Designing an antibody against a bacterial HTH cro/C1-type domain

The surface this antibody covers is a pair of helices and the short loop between them, a mix of nonpolar side chains, exposed backbone and charged groups. It belongs to a bacterial HTH cro/C1-type domain-containing protein, and the binder is an Fv, made of a heavy-chain and a light-chain variable domain.

The target sequence: MTVSETKPSSRMKVAENVRVLRMAMGVSQEALALKAGFHRTYVSQVEREMVNLTVDNLDKLARALKVDSARLLAIPRKKKEKASP

The starting design: VH: EVQLVESGGGLVQPGGSLRLSCAASGFTYDDKNAHWVRQAPGKGLEWVAYIVIDDGPTSYADSVKGRFTISADTSKNTAYLQMNSLRAEDTAVYYCAREDFKKNAAFDYWGQGTLVTVSS VL: DIQMTQSPSSLSASVGDRVTITCRASQSISDFLAWYQQKPGKAPKLLIYSASSLQSGVPSRFSGSRSGTDFTLTISSLQPEDFATYYCQQTLELPRTFGQGTKVEIK

This is the structural model for those sequences.
């Protein structure tokens, strides 16, 4: 039986999606924390997968990033890396 | 030693185009994104454009939207600003700057600048 | 957009003077403010980030402070090499915006 590719965890999905969306807005981790109403280190902890987020905190992040909360749980797009033989 | 070196400035007629380059050395762009900032003669600083080097999202000042395009080539550690449909008010020294999110997105290093003159 | 209003536009001072430059944000930006020094014909140089943190290699006579949306750059004892134009910048969001600058002239 062939093992399927392992799906990323929810913490990993949120971490990568928050990072990508935050950087597209040109906002630092501490700036996003301020906008979302968190302690200034919270977003750093989220992006390092150190936090078990509540649904309410996920909603606060989504609002500050101007997306639906479902977007933060989407499977992250792989970065396009071109390996040349 | 961290360095940013702009090139590609010059004299161009209104409606013309120029491509500026910002070559980085002494660091690699990772979580340190690139900005372009300009300064008209005798005037203050105006932010122009931003790019996330790895992922490629971009943002532009309203004054240049639709005319300027920022891009990057990570293999050359270089950011670019393609300037089209140039106008006299685009005359300025153009700086590239590195932001450091660990310093609350302050611009901790700047290039020497390259002069763009748009005149008939 | 967040507007940064800087004062004074220029000042003249003697070597050894205490110089104070102020910058006001049009809305709360917490401590997301940087100060830059620009000498004639040169690029800006970072002095202060996060409103009050001194950039590496910057002399300790430079300091920054915040009261609400009002920010202050202080040079405790002005030196000849401090002749320059100083800019504040909010770093909270795009577009990044700068104060109009303060030119410090040495008598």
């Amino acid at each position: 039986m062939t093992v399927s590719e392992t799906k990323p965890s929810s913490r990993m999905k949120v971490a990568e999606n928050v990072r990508v969306l935050r950087m597209a807005m040109g906002v630092s981790q501490e700036a996003l924390a301020l906008k979302a109403g968190f302690h200034r280190t919270y977003v750093s902890q989220v992006e390092r997968e150190m936090v078990n987020l509540t649904v309410d905190n996920l909603d606060k992040l989504a609002r500050a990033l101007k997306v639906d909360s479902a977007r933060l749980l989407a499977i992250p797009r792989k970065k396009k890396e071109k390996a040349s033989p | 030693e961290v360095q940013l070196v702009e090139s590609g400035g010059g004299l161009v007629q209104p409606g013309g185009s120029l491509r500026l380059s910002c070559a980085a050395s002494g660091f690699t762009y990772d979580d340190k994104n690139a900005h372009w900032v300009r300064q008209a003669p005798g005037k203050g600083l105006e932010w122009v454009a931003y790019i996330v080097i790895d992922d490629g999202p971009t943002s532009y000042a309203d004054s240049v939207k639709g005319r300027f395009t920022i891009s990057a080539d990570t293999s050359k550690n270089t950011a670019y600003l393609q300037m089209n449909s140039l106008r006299a008010e685009d005359t300025a020294v153009y700086y590239c700057a590195r932001e450091d999110f660990k310093k609350n997105a302050a611009f901790d290093y700047w290039g020497q600048g390259t002069l763009v003159t748009v005149s008939s | 957009d967040i507007q940064m209003t800087q004062s004074p536009s220029s000042l003249s001072a003697s070597v050894g003077d205490r110089v104070t430059i102020t910058c006001r944000a049009s809305q709360s930006i917490s401590d997301f403010l940087a100060w830059y020094q620009q000498k004639p014909g040169k690029a800006p140089k970072l002095l202060i980030y996060s409103a009050s943190s001194l950039q590496s290699g910057v002399p300790s006579r430079f300091s920054g402070s915040r009261s609400g949306t009002d920010f202050t750059l202080t040079i405790s004892s002005l030196q000849p090499e401090d002749f320059a134009t100083y800019y504040c910048q909010q770093t909270l969001e795009l577009p990044r915006t700068f104060g109009q600058g303060t030119k410090v002239e040495i008598k």

Residues are numbered sequentially along each chain, not by an antibody scheme. On the target, R19, M23, A24 and M25 lie in the first of the two helices, G26, V27 and S28 in the loop, and E30, A31, L34 and K35 in the second helix. Every structure and outcome here is a computed prediction, and none comes from an experiment. Each trial alters the running best, which at first is the starting design.

Heavy-chain E99, in CDR-H3, has no stable contact with the target, so can E99M make a difference? The variant comes out far ahead in the prediction and becomes the running best. M99 only grazes target G26, but heavy-chain N104 gains a hydrogen bond to target E30, while heavy-chain D55 loses its salt bridge to target R19. Removing the negative charge may let CDR-H3 settle more favorably against the target.

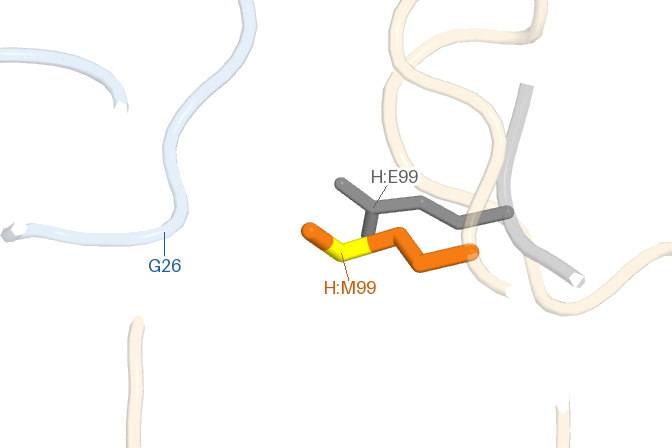
Heavy-chain E99M beside target G26, with the old side chain in gray, the new one in orange and the target in blue. These views use one predicted model apiece and draw its polar contacts as dashes; the text follows the consensus of the predictions, so the two can differ.

Heavy-chain N104 now hydrogen-bonds to target S28 and E30, and light-chain R96, in CDR-L3, to the backbone of target G26. What happens with heavy-chain N104D and light-chain R96Y together? The prediction puts the pair behind. The bonds to S28 and G26 survive, but D104 sets a negative charge beside target E30, and light-chain D31 loses its salt bridge to target R40. Repulsion is a plausible cause, though the tyrosine may contribute.

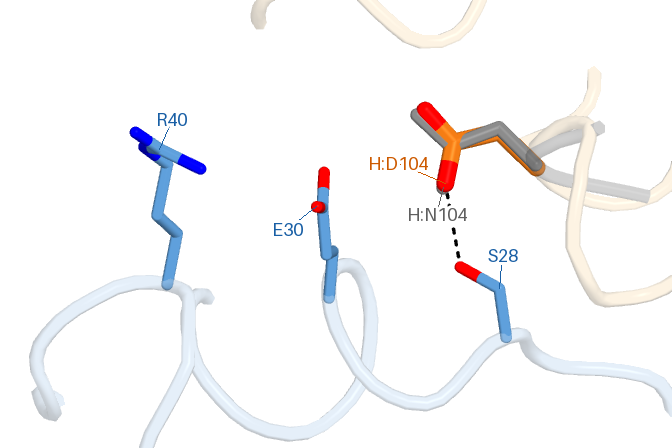
Heavy-chain N104D with target S28, E30 and R40.

What about heavy-chain K102N, which removes a positive charge from a CDR-H3 position that makes no lasting contact? It comes out about level in the prediction and is not kept. The asparagine does not engage the target either. Heavy-chain N104 loses its hydrogen bond to target E30, which suggests that this bond alone does not decide the outcome.

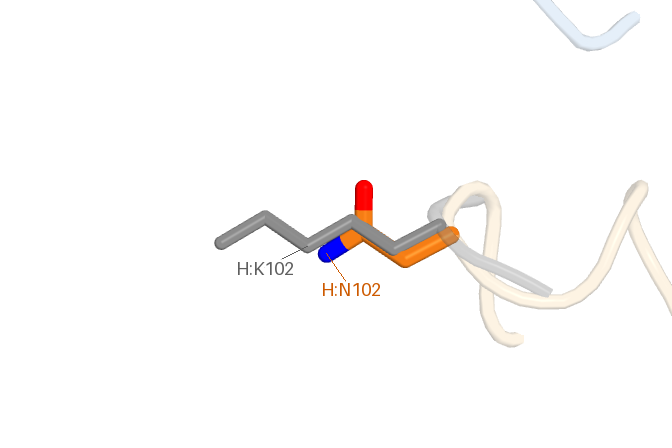
Heavy-chain K102N, with no target residue near enough to be drawn.

Heavy-chain D30, in CDR-H1, brushes target M23, and light-chain F32, in CDR-L1, lies against target E30, A31 and L34. How do heavy-chain D30W and light-chain F32E fare? They come out behind in the prediction. The tryptophan finds no stable partner, while the glutamate keeps A31, loses L34 and sits near the negative E30. An acid probably suits that spot poorly, although the trial does not separate the mutations.

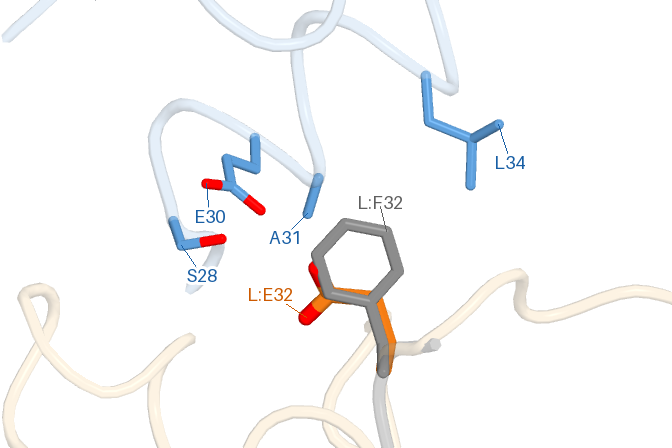
Light-chain F32E with target S28, E30, A31 and L34.

Light-chain D31, in CDR-L1, forms a salt bridge with target R40 while lying close to target E30, and heavy-chain M99 grazes target G26. What if both become serine, through light-chain D31S and heavy-chain M99S? This design comes out ahead in the prediction, and both mutations pass into the running best. Neither serine holds a contact with the target. Relief from repulsion at E30 may outweigh the lost salt bridge, and the earlier gain at heavy-chain position 99 may have owed more to losing glutamate than to gaining methionine.

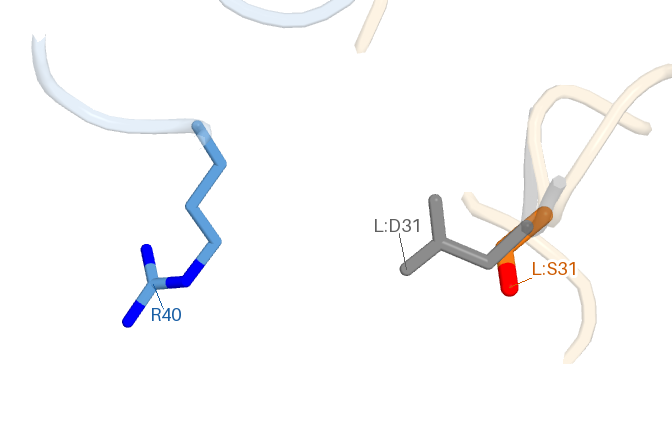
Light-chain D31S with target R40.

Next door, light-chain S30 just reaches target L34. What does the longer side chain of light-chain S30K do? In the prediction it falls behind, even though the lysine rests more fully against L34. The contacts do not explain this result.

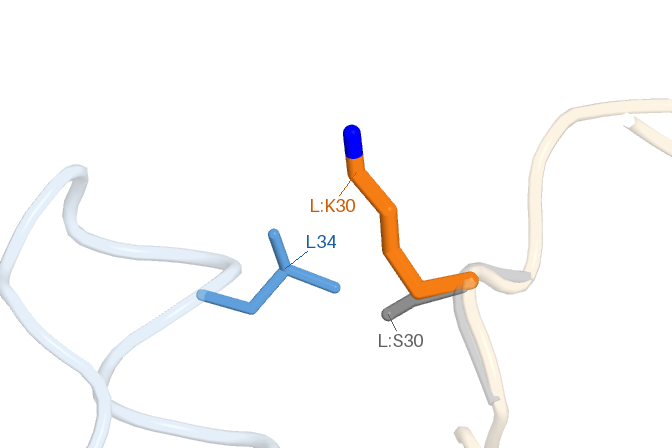
Light-chain S30K with target L34.

Heavy-chain P57, in CDR-H2, rests on target A24, and light-chain L92, in CDR-L3, on target A31 and K35. Where do heavy-chain P57F and light-chain L92R leave the design? It lands far behind in the prediction. The antibody can no longer be placed reliably on the target, so there are no new contacts to read. Larger side chains against both helices at once may spoil the fit.

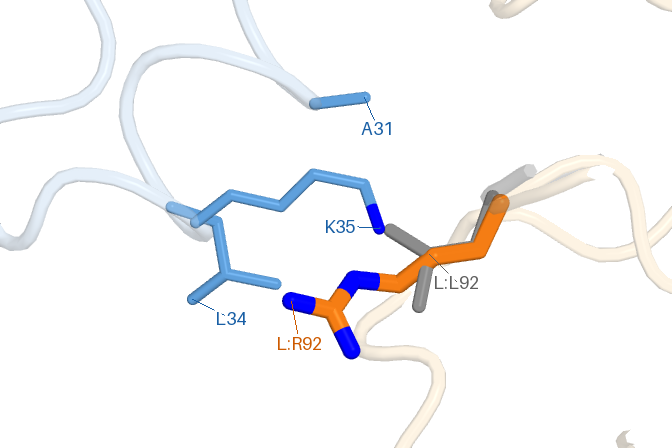
Light-chain L92R, overlaid on the earlier design's pose, with target A31, L34 and K35.

Heavy-chain Y50, in CDR-H2, hydrogen-bonds to the backbone of target M23 and lies against M23 and G26, while heavy-chain A105, in CDR-H3, skims target G26 and S28. What follows from heavy-chain Y50I and A105L? The prediction leaves this variant far behind, with no trustworthy arrangement of the complex. Isoleucine cannot supply the tyrosine's hydrogen bond, and leucine may crowd the target loop. Either could be responsible.

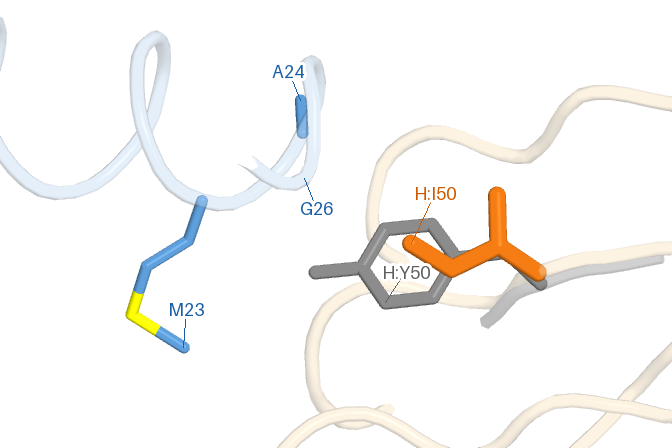
Heavy-chain Y50I, overlaid on the earlier design's pose, with target M23, A24 and G26.

How about heavy-chain N104S, shortening the residue that bonds to target S28 and E30, with light-chain F32Y, adding a hydroxyl to the ring that covers target E30, A31 and L34? Together they come out far behind in the prediction. S104 loses hold of the target, and Y32 keeps only E30. The serine is probably too short, and the hydroxyl may push the ring off the nonpolar patch.

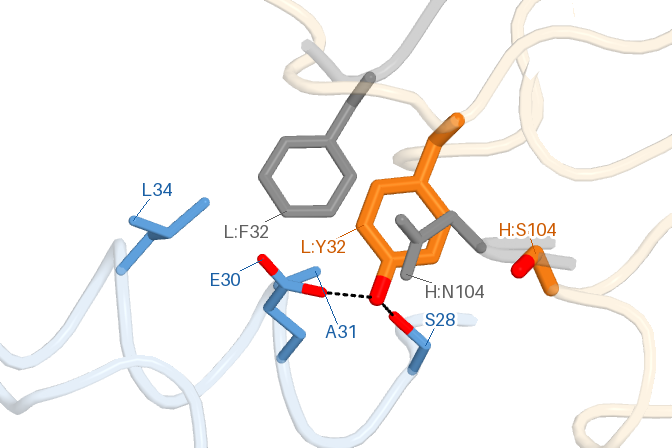
Light-chain F32Y and heavy-chain N104S with target S28, E30, A31 and L34.

Heavy-chain D54, in CDR-H2, has no regular partner, whereas light-chain E93, in CDR-L3, forms a salt bridge with target K35. What would you expect of heavy-chain D54E with light-chain E93Y? The predicted result is far behind the running best. E54 just reaches target R19, and Y93 leans on target V27 in place of the salt bridge. Light-chain L92 also loses K35, so releasing that lysine is a likely cost.

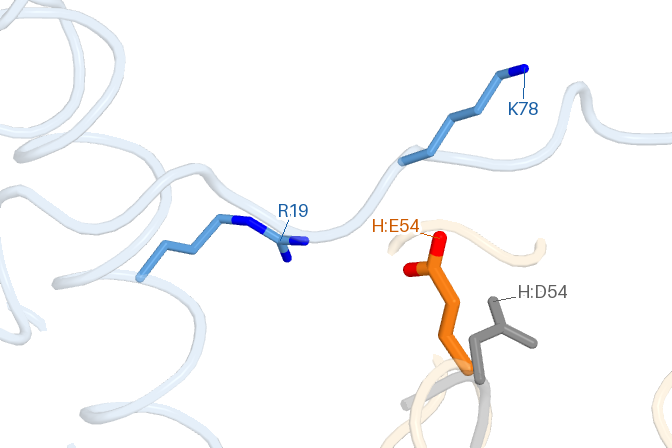
Heavy-chain D54E with target R19 and K78.

Heavy-chain V52, in CDR-H2, touches target M23, and heavy-chain F101, in CDR-H3, spreads across target M23, G26, V27 and S28. Do the conservative mutations V52L and F101Y change anything? They put the design far behind in the prediction. Both new side chains touch the same target residues as before, so the contacts offer no explanation. There may be little room for a different shape or an added hydroxyl.

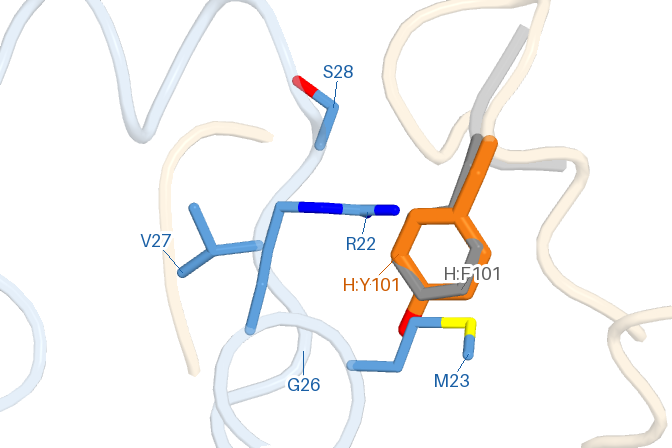
Heavy-chain F101Y with target R22, M23, G26, V27 and S28.

Heavy-chain D55, in CDR-H2, currently holds no contact, and heavy-chain A105 skims target G26 and S28. What if D55E lengthens one while A105G trims the other? The variant comes out behind in the prediction. E55 makes a salt bridge with target R19 but also approaches the negative target E16, and G105 loses touch with the loop. Repulsion, or a more flexible CDR-H3, could outweigh the new bridge.

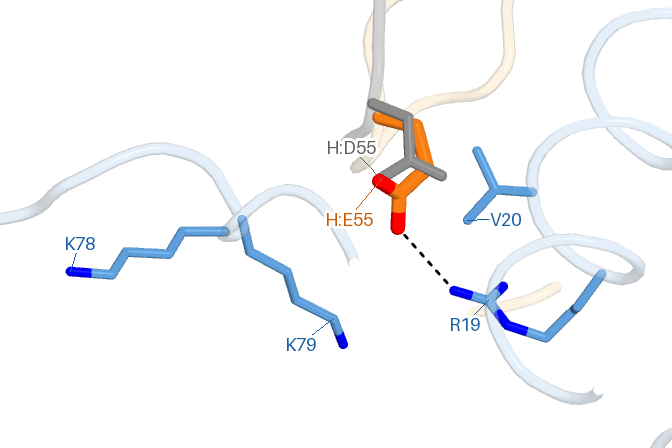
Heavy-chain D55E with target R19, V20, K78 and K79.

Can a proline be traded between loops, with heavy-chain P57E removing the one on target A24 and heavy-chain A105P replacing the alanine by target G26 and S28? The prediction places this design far behind. E57 still meets A24 and P105 presses on S28, but heavy-chain N104 loses its hydrogen bonds to target S28 and E30. The new proline may bend CDR-H3 and pull its neighbor out of position, though P57E could also matter.

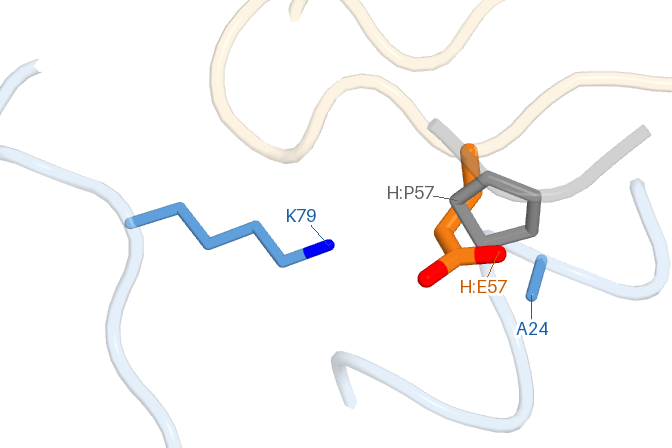
Heavy-chain P57E with target A24 and K79.

In the running best, heavy-chain D31, in CDR-H1, forms a salt bridge with target R19, and light-chain L94, in CDR-L3, lies against target M25 and G26. What comes of heavy-chain D31G and light-chain L94F? The pair trails far behind in the prediction. Glycine gives up the salt bridge, while phenylalanine keeps the leucine's partners. The lost charge pair, a looser CDR-H1 or the bulkier ring might each play a part.

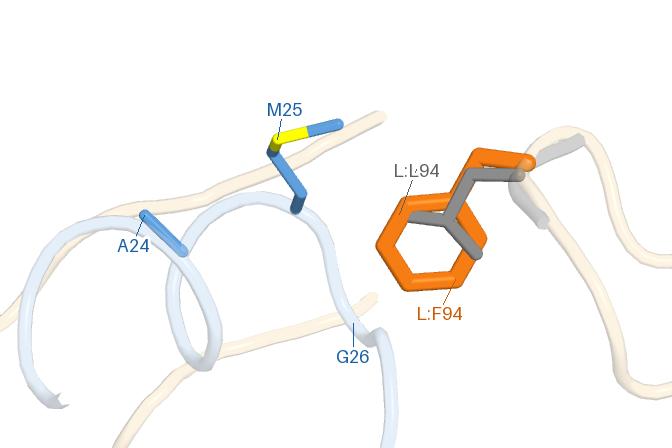
Light-chain L94F with target A24, M25 and G26.

Return to heavy-chain V52 on target M23 and heavy-chain P57 on target A24. How does the design respond to V52I with P57R? It comes out behind in the prediction. I52 reaches both M23 and A24, but R57 leaves A24 and brings its positive charge near target R77. That fits the idea that compact proline suits this position, although it has only been replaced alongside other mutations.

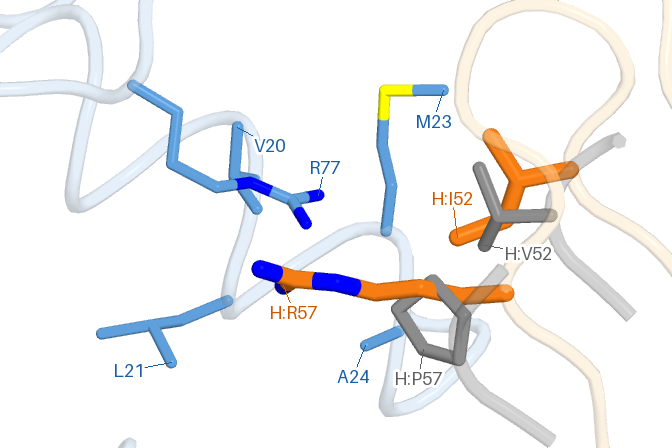
Heavy-chain P57R and V52I with target V20, L21, M23, A24 and R77.

What if light-chain L92R, replacing the leucine on target A31 and K35, is paired with heavy-chain D54S, at a position with no stable contact? This trial also ends up behind in the prediction. S54 stays out of contact, R92 only brushes target V27, A31 and K35, and light-chain E93 loses its salt bridge to K35. An arginine so near the target's lysine probably disturbs that pairing.

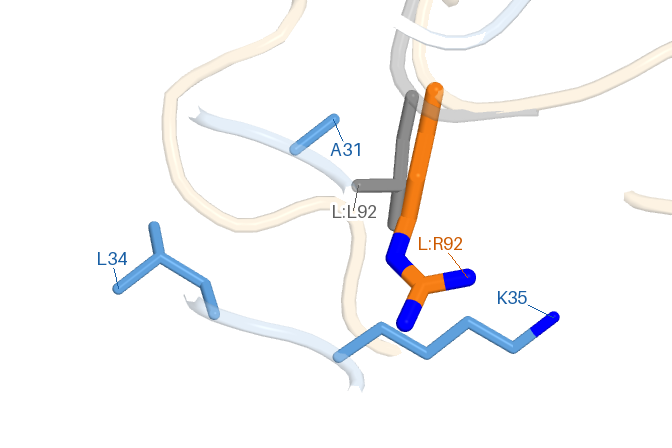
Light-chain L92R with target A31, L34 and K35.

Heavy-chain F101 covers target M23 and the loop from G26 to S28, and light-chain F32 covers target E30, A31 and L34. What happens without these rings, in heavy-chain F101L with light-chain F32S? The design drops far behind in the prediction. The antibody shifts on the target, L101 retains only S28, S32 merely grazes A31, and heavy-chain N104 loses its bond to E30. Losing so much nonpolar surface probably unseats the interface.

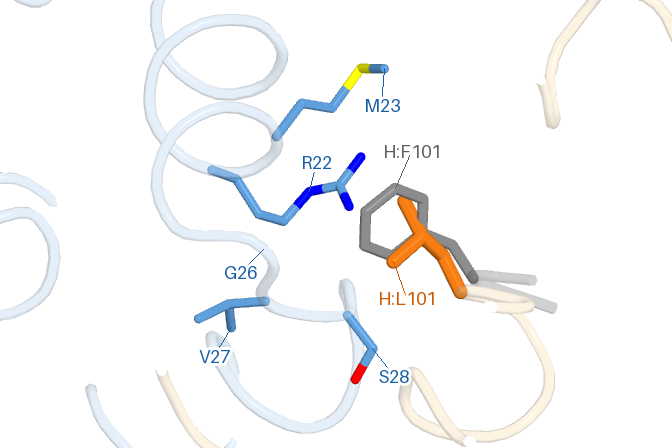
Heavy-chain F101L with target R22, M23, G26, V27 and S28.

And what of light-chain F32L with light-chain L92V, shrinking both the residue on target E30, A31 and L34 and the one on target A31 and K35? The pair comes out ahead in the prediction and joins the running best. L32 keeps E30 and A31, V92 moves onto L34, and light-chain S30 now rests against L34 too. Smaller side chains that remain nonpolar may let the light chain fit this helix more closely, though neither mutation can be credited alone.

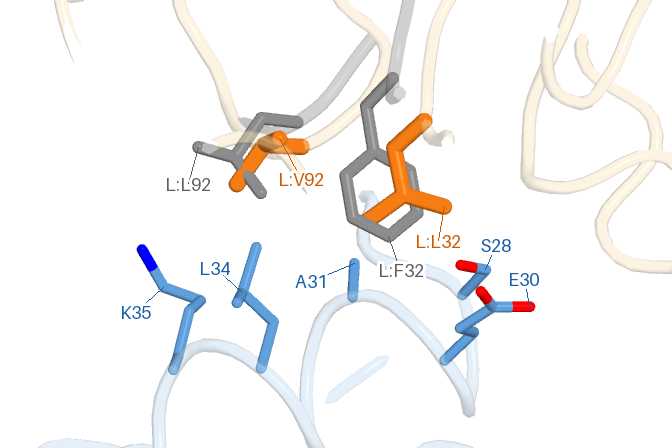
Light-chain F32L and L92V with target S28, E30, A31, L34 and K35.

That design is the best overall. It carries heavy-chain E99S and light-chain D31S, F32L and L92V, comes out far ahead of the start in the prediction, and has a confidently modelled interface.

Its sequence: VH: EVQLVESGGGLVQPGGSLRLSCAASGFTYDDKNAHWVRQAPGKGLEWVAYIVIDDGPTSYADSVKGRFTISADTSKNTAYLQMNSLRAEDTAVYYCARSDFKKNAAFDYWGQGTLVTVSS VL: DIQMTQSPSSLSASVGDRVTITCRASQSISSLLAWYQQKPGKAPKLLIYSASSLQSGVPSRFSGSRSGTDFTLTISSLQPEDFATYYCQQTVELPRTFGQGTKVEIK

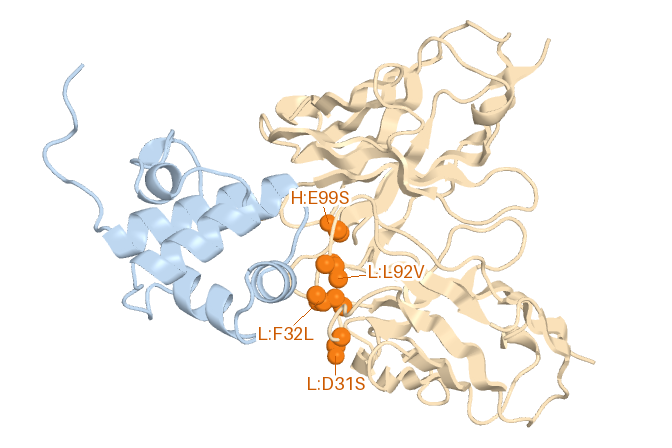
The whole final complex, with the target in pale blue, the binder in pale orange and the side chains that differ from the start as orange spheres.

So what does this target want from a binder? Around its loop and first helix, the predictions favor heavy-chain F101 as a nonpolar ring over target M23 and G26 to S28, with compact heavy-chain P57 on target A24. They also favor keeping the hydrogen bonds from heavy-chain Y50 to the backbone of target M23, from light-chain R96 to the backbone of target G26, and from the neutral amide of heavy-chain N104 to target S28 and E30. Along the second helix, they favor modest nonpolar side chains at light-chain positions 32 and 92, against target A31 and L34, and an acid at light-chain position 93 for target K35. Most of these positions changed only in paired mutations, so their separate roles are inferred.

The predictions favor avoiding glutamate at heavy-chain position 99, acids near target E30, and positive charges near target L34, K35 or R77. Designs that add a hydroxyl to either contacting phenylalanine, or replace the small heavy-chain A105, also fall behind. Across this surface, they favor a close fit with compatible charges over simply adding bulk or contacts.